# Shaping a minibinder against a DUF721 protein

The target is a DUF721 domain-containing protein from Pseudomonadota, and the sequence used here may be just one domain of it. Its binding site combines a largely hydrophobic, helical stretch near the N-terminus with polar and charged residues on strands and loops.

Target sequence: MKHISDVITKDLGLNRENSSLLDQKTKILKHLKDCLKDKPYKIENAYLKENTLYIENKSAEETESLRYDEREILRILDKINIRPEKIKFRTVIEN

The binder has 91 residues and starts from this sequence: HVNASIRRIRRIVKNLKKLMKRLVAEPGYDKKEVLETGLLLVHLLEDNVIDAVEKGAKAGGDLAGAKRSAQRVYREASALKKEIREAAKAL

Here is the predicted structure of the unmutated complex.
């Protein structure tokens, strides 16, 4: 059975850069959600940009809880060879 | 350059919307995984629109039309993002 990201990439004709970024975002987010499943927060989005990892959440309260777990998050990401220089935790409000 | 990039992003947003509807309805696909992957791509496309406008501004061209087109595409992507989130909550 094919992976969903491969199906979407092929059907939309994404270029190599966008295909690689989608795969990276998927891997990072799934790994973080798996490792942090028992935490009192839910990560909405995670992505790398210029060696900074952005982690986005809907709640300012949960964002503060995420911030306290920064070192654990770094260890989790190190296991999949993702070593960001900095993590920025952001609260995003959907319009 | 910037106008071509914005037109390409808009086409991908439109095609993603159609593909999401097809894949969610098709047996054999995990609906939650389809919606989550689509959501990540919409975030990437929103970033691509912003990048295209920023690059165009640094190049010093006439941006009035490009900015209007970019705003339209960004709104379309954000609306699709909302639809995907609502569909995911319904699961």
């Amino acid at each position: 059975m094919k992976h969903i990201s491969d199906v979407i990439t092929k059907d939309l004709g994404l270029n190599r850069e966008n295909s690689s970024l989608l795969d990276q975002k998927t891997k990072i987010l799934k790994h973080l959600k798996d490792c942090l499943k028992d935490k009192p927060y839910k990560i909405e989005n995670a992505y790398l940009k210029e060696n900074t990892l952005y982690i986005e959440n809907k709640s300012a309260e949960e964002t503060e809880s995420l911030r306290y777990d920064e070192r654990e998050i770094l260890r989790i990401l190190d296991k999949i060879n993702i070593r960001p220089e900095k993590i920025k935790f952001r609260t995003v409000i959907e319009n | 350059h910037v106008n071509a990039s914005i037109r390409r992003i808009r086409r991908i947003v439109k095609n993603l919307k159609k593909l999401m509807k097809r894949l969610v309805a098709e047996p054999g696909y995990d609906k939650k995984e389809v919606l989550e992957t689509g959501l990540l791509l919409v975030h990437l496309l929103e970033d691509n629109v912003i990048d295209a406008v920023e690059k165009g501004a640094k190049a010093g061209g006439d941006l009035a039309g490009a900015k209007r087109s970019a705003q339209r595409v960004y709104r379309e992507a954000s609306a699709l993002k909302k639809e995907i989130r609502e569909a995911a909550k319904a699961l």

All structures and effects on binding described here are computed predictions, not measurements.

Target residues are always labelled as such, and all others belong to the binder. At the start, the binder's helix 1 lies against target V7, I8, D11, L12 and L14. Helix 2 runs across the site from target I4, past target L21 and K25, to target K49, while helix 3 meets the target's C-terminus. Each mutant is made from, and compared with, the best design so far, called the template.

## Along helix 2 and the loop before it

E33D, early in helix 2, leaves the prediction about where it was, and the template stays. Glutamate and the shorter aspartate both rest against target I4. An isoleucine side chain offers no partner for a charge, so the length of the acid may matter little here.

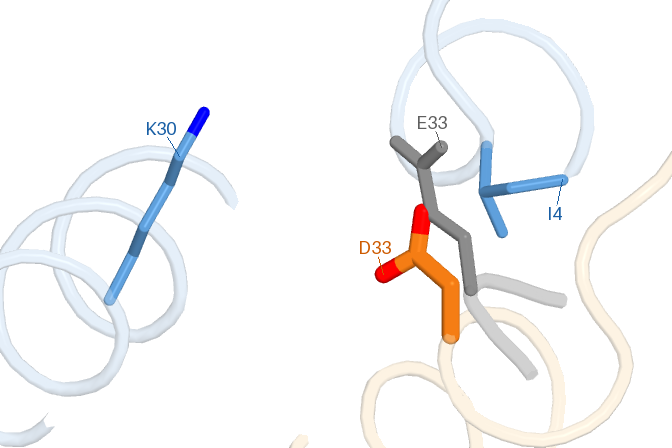
E33D beside target I4 and K30, with the old side chain in gray, the new one in orange and target residues in blue. In every panel, a dashed line is a polar contact in that particular model; the text follows the consensus of the predictions, so the two can differ.

D47E, further along helix 2, is expected to be a far stronger binder and becomes the template. The aspartate only grazes target Y47, whereas glutamate lies against that ring, forms a salt bridge with target K25 and hydrogen-bonds to target N45. Its extra methylene probably lets the carboxylate meet these partners more comfortably. Nearby, H43 gains a hydrogen bond to the backbone of target E44, and E54 pairs with target K49.

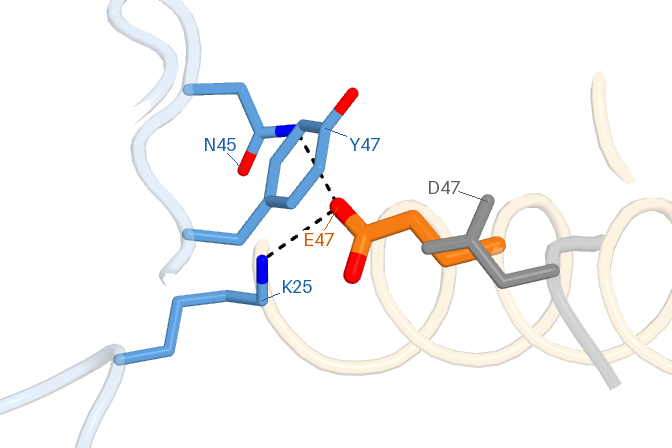
D47E with target K25, N45 and Y47.

Y29L/L44V comes out behind in the prediction and is dropped. In the loop, leucine keeps the tyrosine's contact with target I4. On helix 2, valine still touches target N18 and L21 but trades target L22 for target K25, while I12 loses target L14 and H43 loses target E44. Valine is shorter and less suited to a helix than leucine, though either mutation could be responsible.

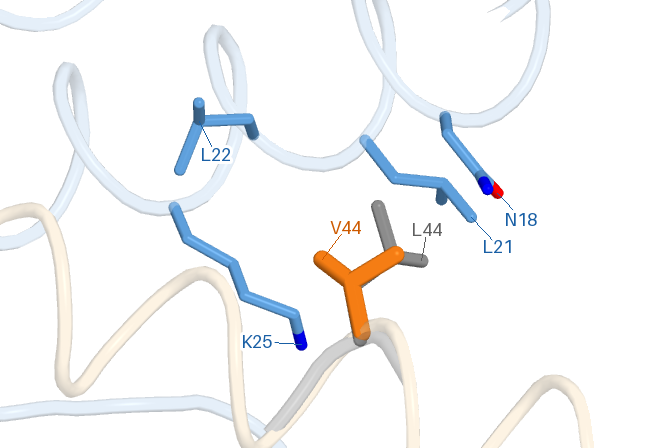
L44V among target N18, L21, L22 and K25, with the old binder laid onto the new pose.

N48H/E54D, both on helix 2, gives a much weaker predicted binder. Histidine preserves the hydrogen bond from position 48 to target N18, although L44 loses touch with that residue. At 54, the shorter aspartate gives up the salt bridge with target K49. Lost reach and added bulk are both plausible causes, and this pair cannot separate them.

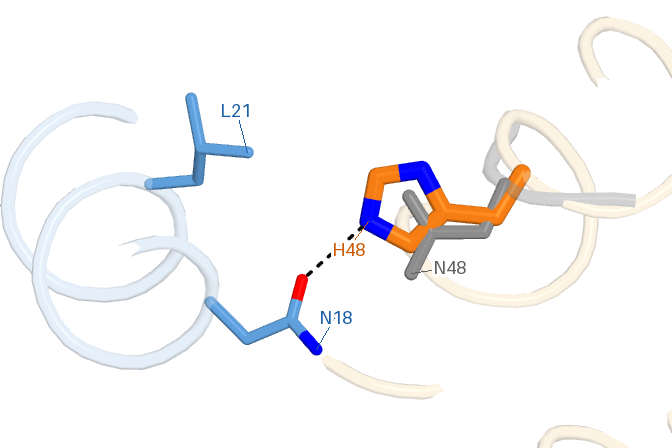
N48H next to target N18 and L21.

## Helix 3 and the middle of helix 2

With K89A on helix 3, the design is expected to be a weaker binder. Neither lysine nor alanine makes a lasting contact with the target, so the contacts do not explain this result. The template keeps K89.

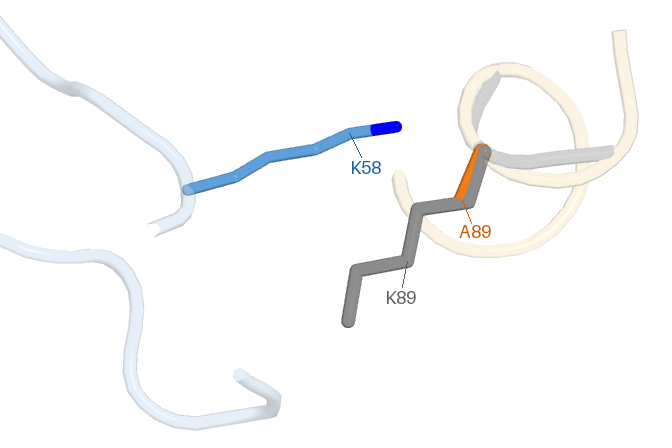
K89A and target K58, with the old binder superimposed on the new pose.

L40Y falls far behind in the prediction. Leucine, in the middle of helix 2, fits against target K25, T26 and L29, while tyrosine meets target L21, L22, K25 and Y47. The binder shifts on the target, separating I12 from target L14 and H43 from target E44. The large, rigid ring apparently cannot be housed without disturbing other parts of the interface.

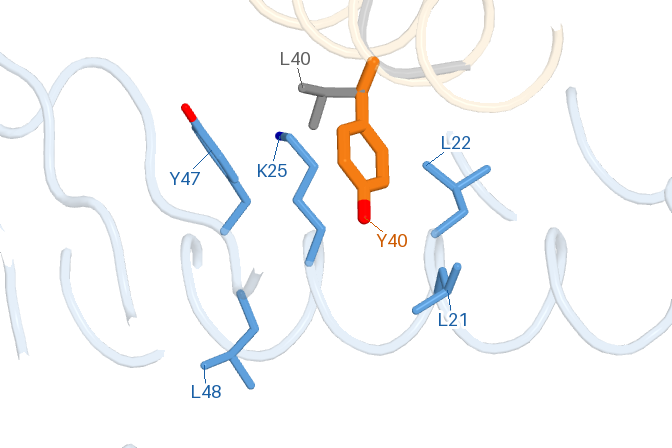
L40Y with target L21, L22, K25, Y47 and L48, the old binder overlaid on the new pose.

A much weaker binder is also expected from H43S, one turn along the helix. Histidine lies against target K25, E44 and N45 and hydrogen-bonds to the backbone of target E44. Serine only brushes target K25 and N45. It can form hydrogen bonds too, but seems too short to span this gap.

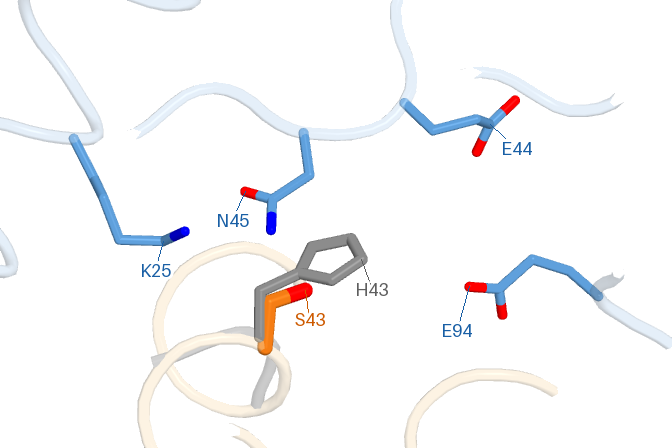
H43S with target K25, E44, N45 and E94.

R85K, on helix 3, comes out behind in the prediction. Both side chains form salt bridges with target E44 and E94, and both sit near the like charge of target K58, so the contacts show no reason for the loss. Arginine's broad guanidinium group may simply be better at serving both acids at once.

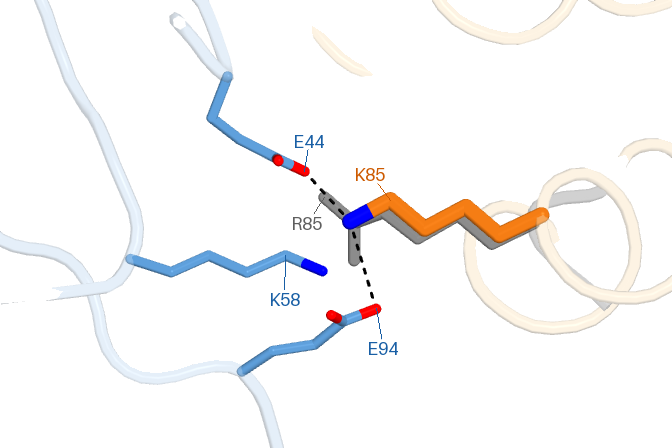
R85K among target E44, K58 and E94.

K81Y, a turn earlier, is expected to bind far more weakly. Lysine forms a salt bridge with target E94, whereas the neutral tyrosine finds no steady partner. H43 also loses target E44, and L44 loses target L22. New contacts elsewhere, including M20 with target I8, do not appear to compensate.

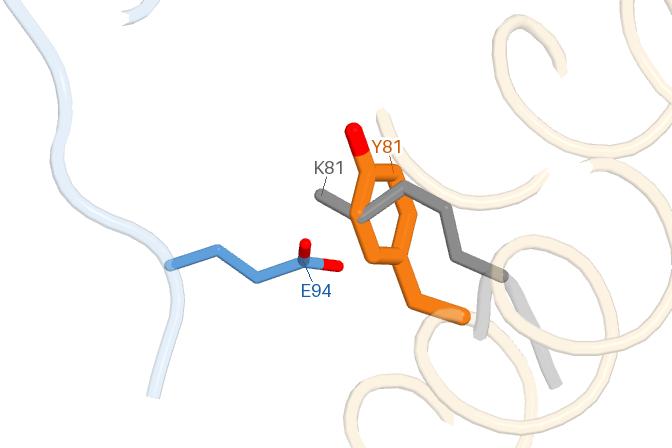
K81Y beside target E94.

## The hydrophobic face and its polar border

L41V, on helix 2, comes out ahead in the prediction and joins D47E in the template. Leucine touches target L14, while valine touches target L22, and I12 on helix 1 adds a contact with target L12. The smaller side chain may let these hydrophobic surfaces settle together more easily.

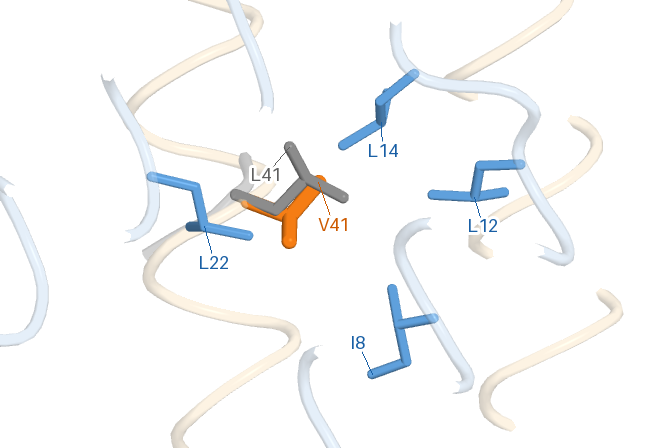
L41V among target I8, L12, L14 and L22.

On this new template, L40F is expected to be a far weaker binder. Leucine lies against target K25 and T26, but phenylalanine meets target L22, K25 and Y47, and the binder moves. I12, T37 and H43 lose target L14, S5 and K25, respectively. Since phenylalanine lacks tyrosine's hydroxyl, the ring itself is the likely problem in both mutants.

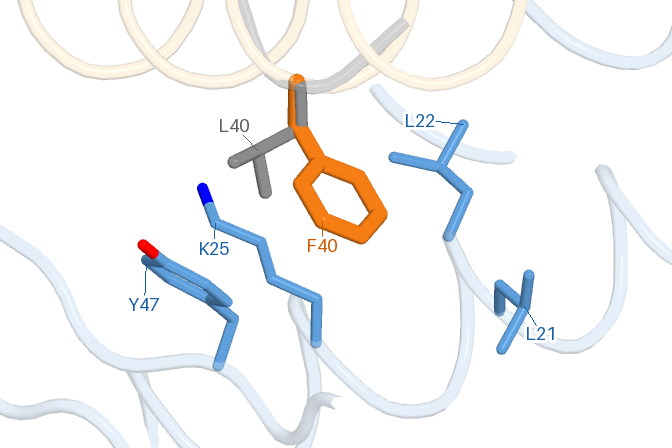
L40F with target L21, L22, K25 and Y47, the old binder laid onto the new pose.

E47D restores the original aspartate and lands far behind in the prediction. This time aspartate is modelled with the same contacts as glutamate, to target K25, N45 and Y47, so the contacts alone do not explain the gap. Perhaps the shorter side chain makes them with poorer geometry. Glutamate is favored in both directions of the swap, and it stays.

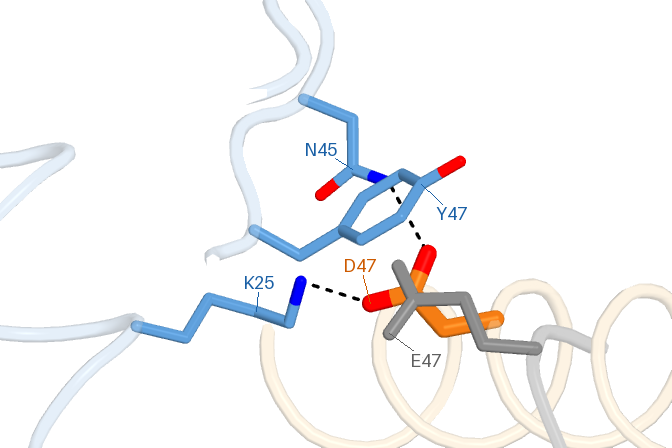
E47D with target K25, N45 and Y47.

Predicted binding drops sharply with K81H on helix 3. Like tyrosine, histidine makes no stable target contact, and the salt bridge with target E94 disappears. H43 rearranges its contacts, and E47 loses its hydrogen bond to target N45. Histidine is mostly uncharged at neutral pH, so both substitutions at 81 suggest a need for a long, positive side chain.

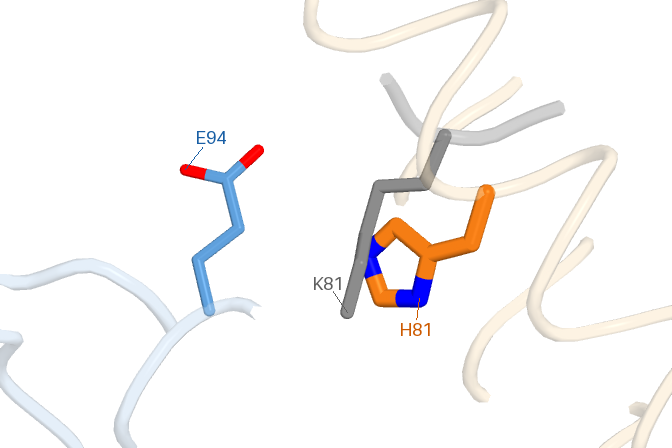
K81H beside target E94.

E33M/G38S is expected to be a stronger binder, and both helix 2 mutations enter the template. Methionine contacts target I4 as glutamate does, but offers it a nonpolar surface. Serine, like glycine, only skims target I8, though its less flexible backbone may steady the helix. The partners are unchanged, and neither mutation can be credited alone.

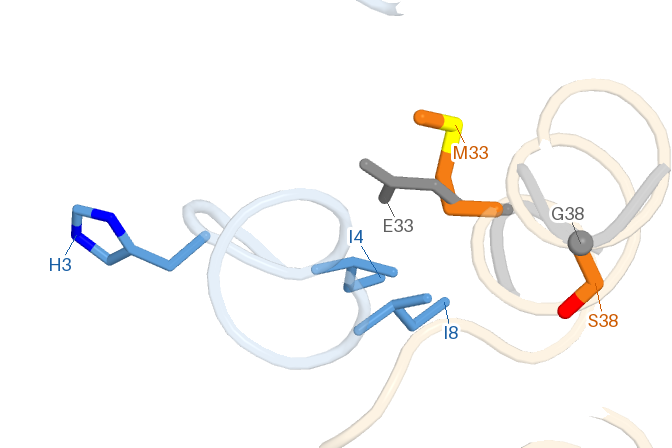
E33M/G38S with target H3, I4 and I8.

L40W comes out far behind the updated template in the prediction. Tryptophan keeps leucine's contact with target T26 but leaves target K25 for target L29 and K30. E36 gains a salt bridge with target K33, yet M33 loses target I4 and H43 loses target K25. Every aromatic tried at 40 fares badly, which suggests a space suited to leucine's size and shape.

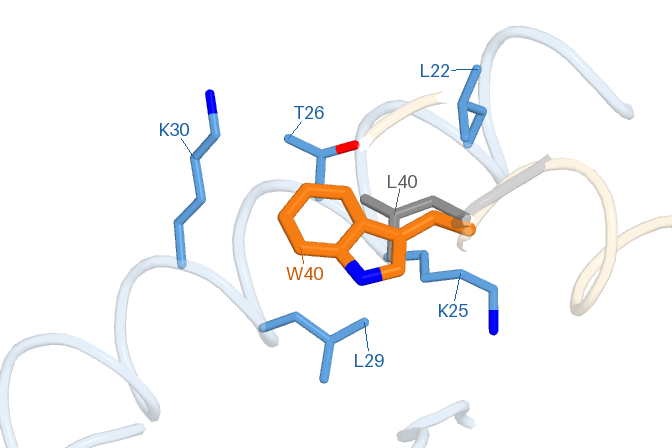
L40W among target L22, K25, T26, L29 and K30.

Next door, L39G yields a much weaker predicted binder. Leucine has only a glancing contact with target E44, and glycine has no steady one. H43 loses its hold on target E44 while gaining target Y47 and a hydrogen bond to target K25. The cost is probably indirect, since glycine tends to loosen a helix and this one carries much of the interface.

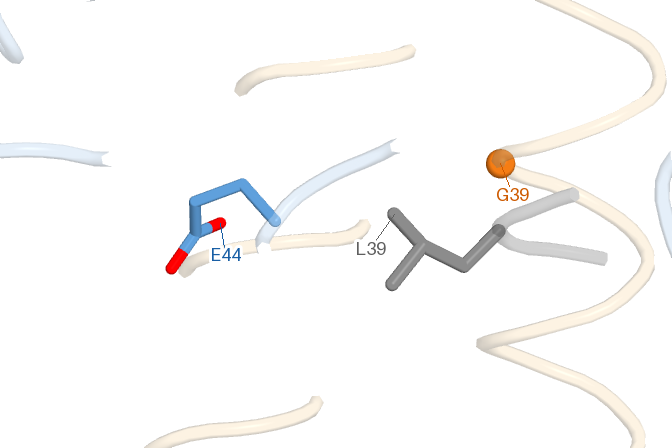
L39G near target E44.

## Around target N18, L12 and K49

L44F, on helix 2, is expected to be a weaker binder. Phenylalanine keeps leucine's contacts with target N18 and L21 and adds target L22 and K25. On helix 1, however, I12, L19 and L23 lose target L14, L12 and I8, respectively. The ring may gain local contact at the price of propping that helix away.

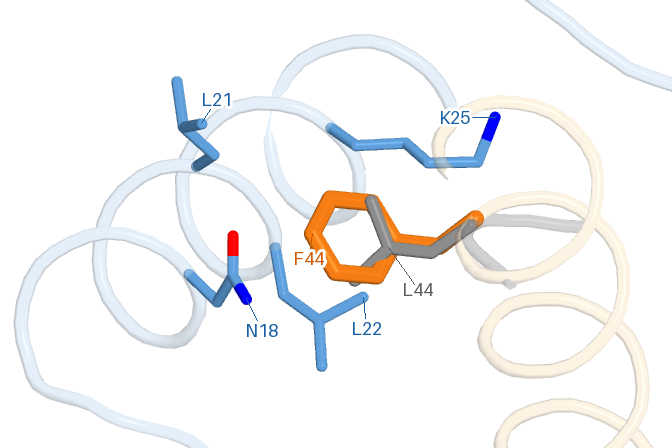
L44F among target N18, L21, L22 and K25.

L16F/N48W comes out far behind in the prediction. In the template, L16 on helix 1 rests against target L12, and N48 on helix 2 hydrogen-bonds to target N18. The mutant cannot be placed reliably on the target, so its contacts are unknown. Crowding by either larger side chain is only a guess.

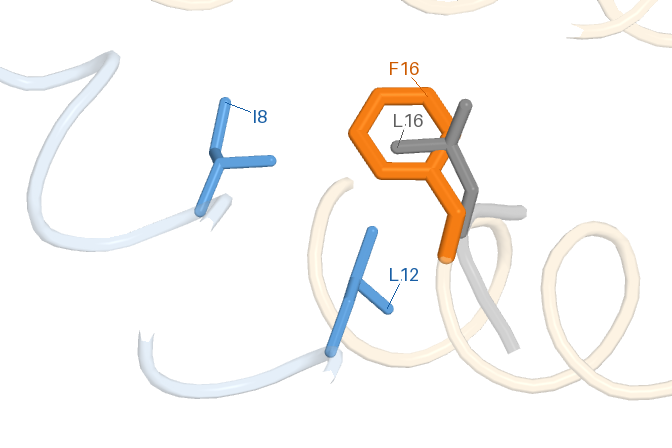
L16F with target I8 and L12.

E54Q, late in helix 2, draws about level in the prediction, and the template is unchanged. The salt bridge with target K49 becomes a hydrogen bond to the same lysine. A polar group that reaches this partner seems sufficient, even without a charge.

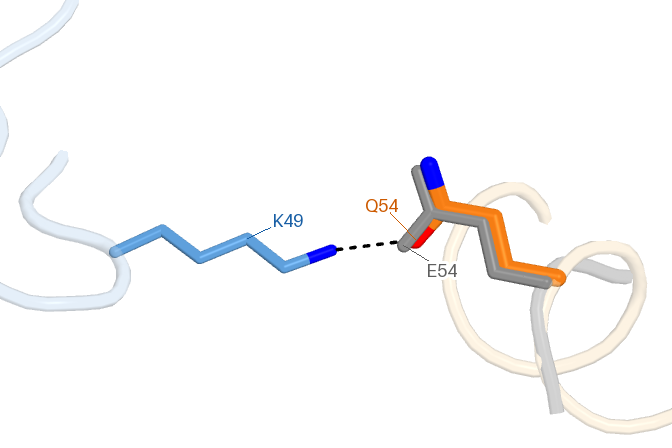
E54Q beside target K49.

## The whole interface

The best design overall carries E33M/G38S/L41V/D47E. It is expected to be a far stronger binder than the start, and its interface is predicted with confidence.

Its sequence is: HVNASIRRIRRIVKNLKKLMKRLVAEPGYDKKMVLETSLLVVHLLEENVIDAVEKGAKAGGDLAGAKRSAQRVYREASALKKEIREAAKAL

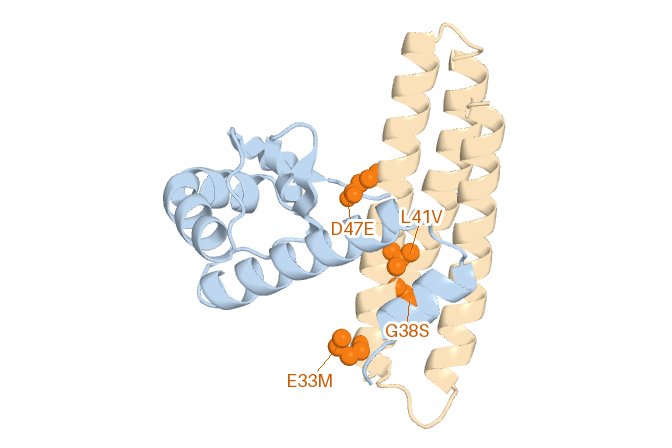
The final complex, with the target in pale blue, the binder in pale orange and side chains that differ from the start as orange spheres.

The predictions favor a closely fitted, mostly nonpolar face against the target's N-terminal region. I12, L16, L19 and L23 cover target V7, I8, L12 and L14, with R22 pairing with target D11, while Y29, M33, V34 and T37 gather around target I4. In the middle of helix 2, the preference is for aliphatic side chains of moderate size: leucine at 40 and 44, and valine at 41. Methionine at 33 and serine at 38 are favored as a pair.

On the polar side, the predictions favor side chains with enough reach and the matching chemistry. That means glutamate at 47 for target K25, N45 and Y47, histidine at 43 for the backbone of target E44, lysine at 81 for target E94, and arginine at 85 for target E44 and E94. N48 supplies a hydrogen bond to target N18, and either glutamate or glutamine at 54 serves target K49.

They disfavor aromatic rings at 40 and 44, the shorter side chains tried at 43 and 47, loss of the positive charge at 81, and glycine at 39. Even K89 is preferred over alanine, so a residue without a steady target contact should not be assumed free to change.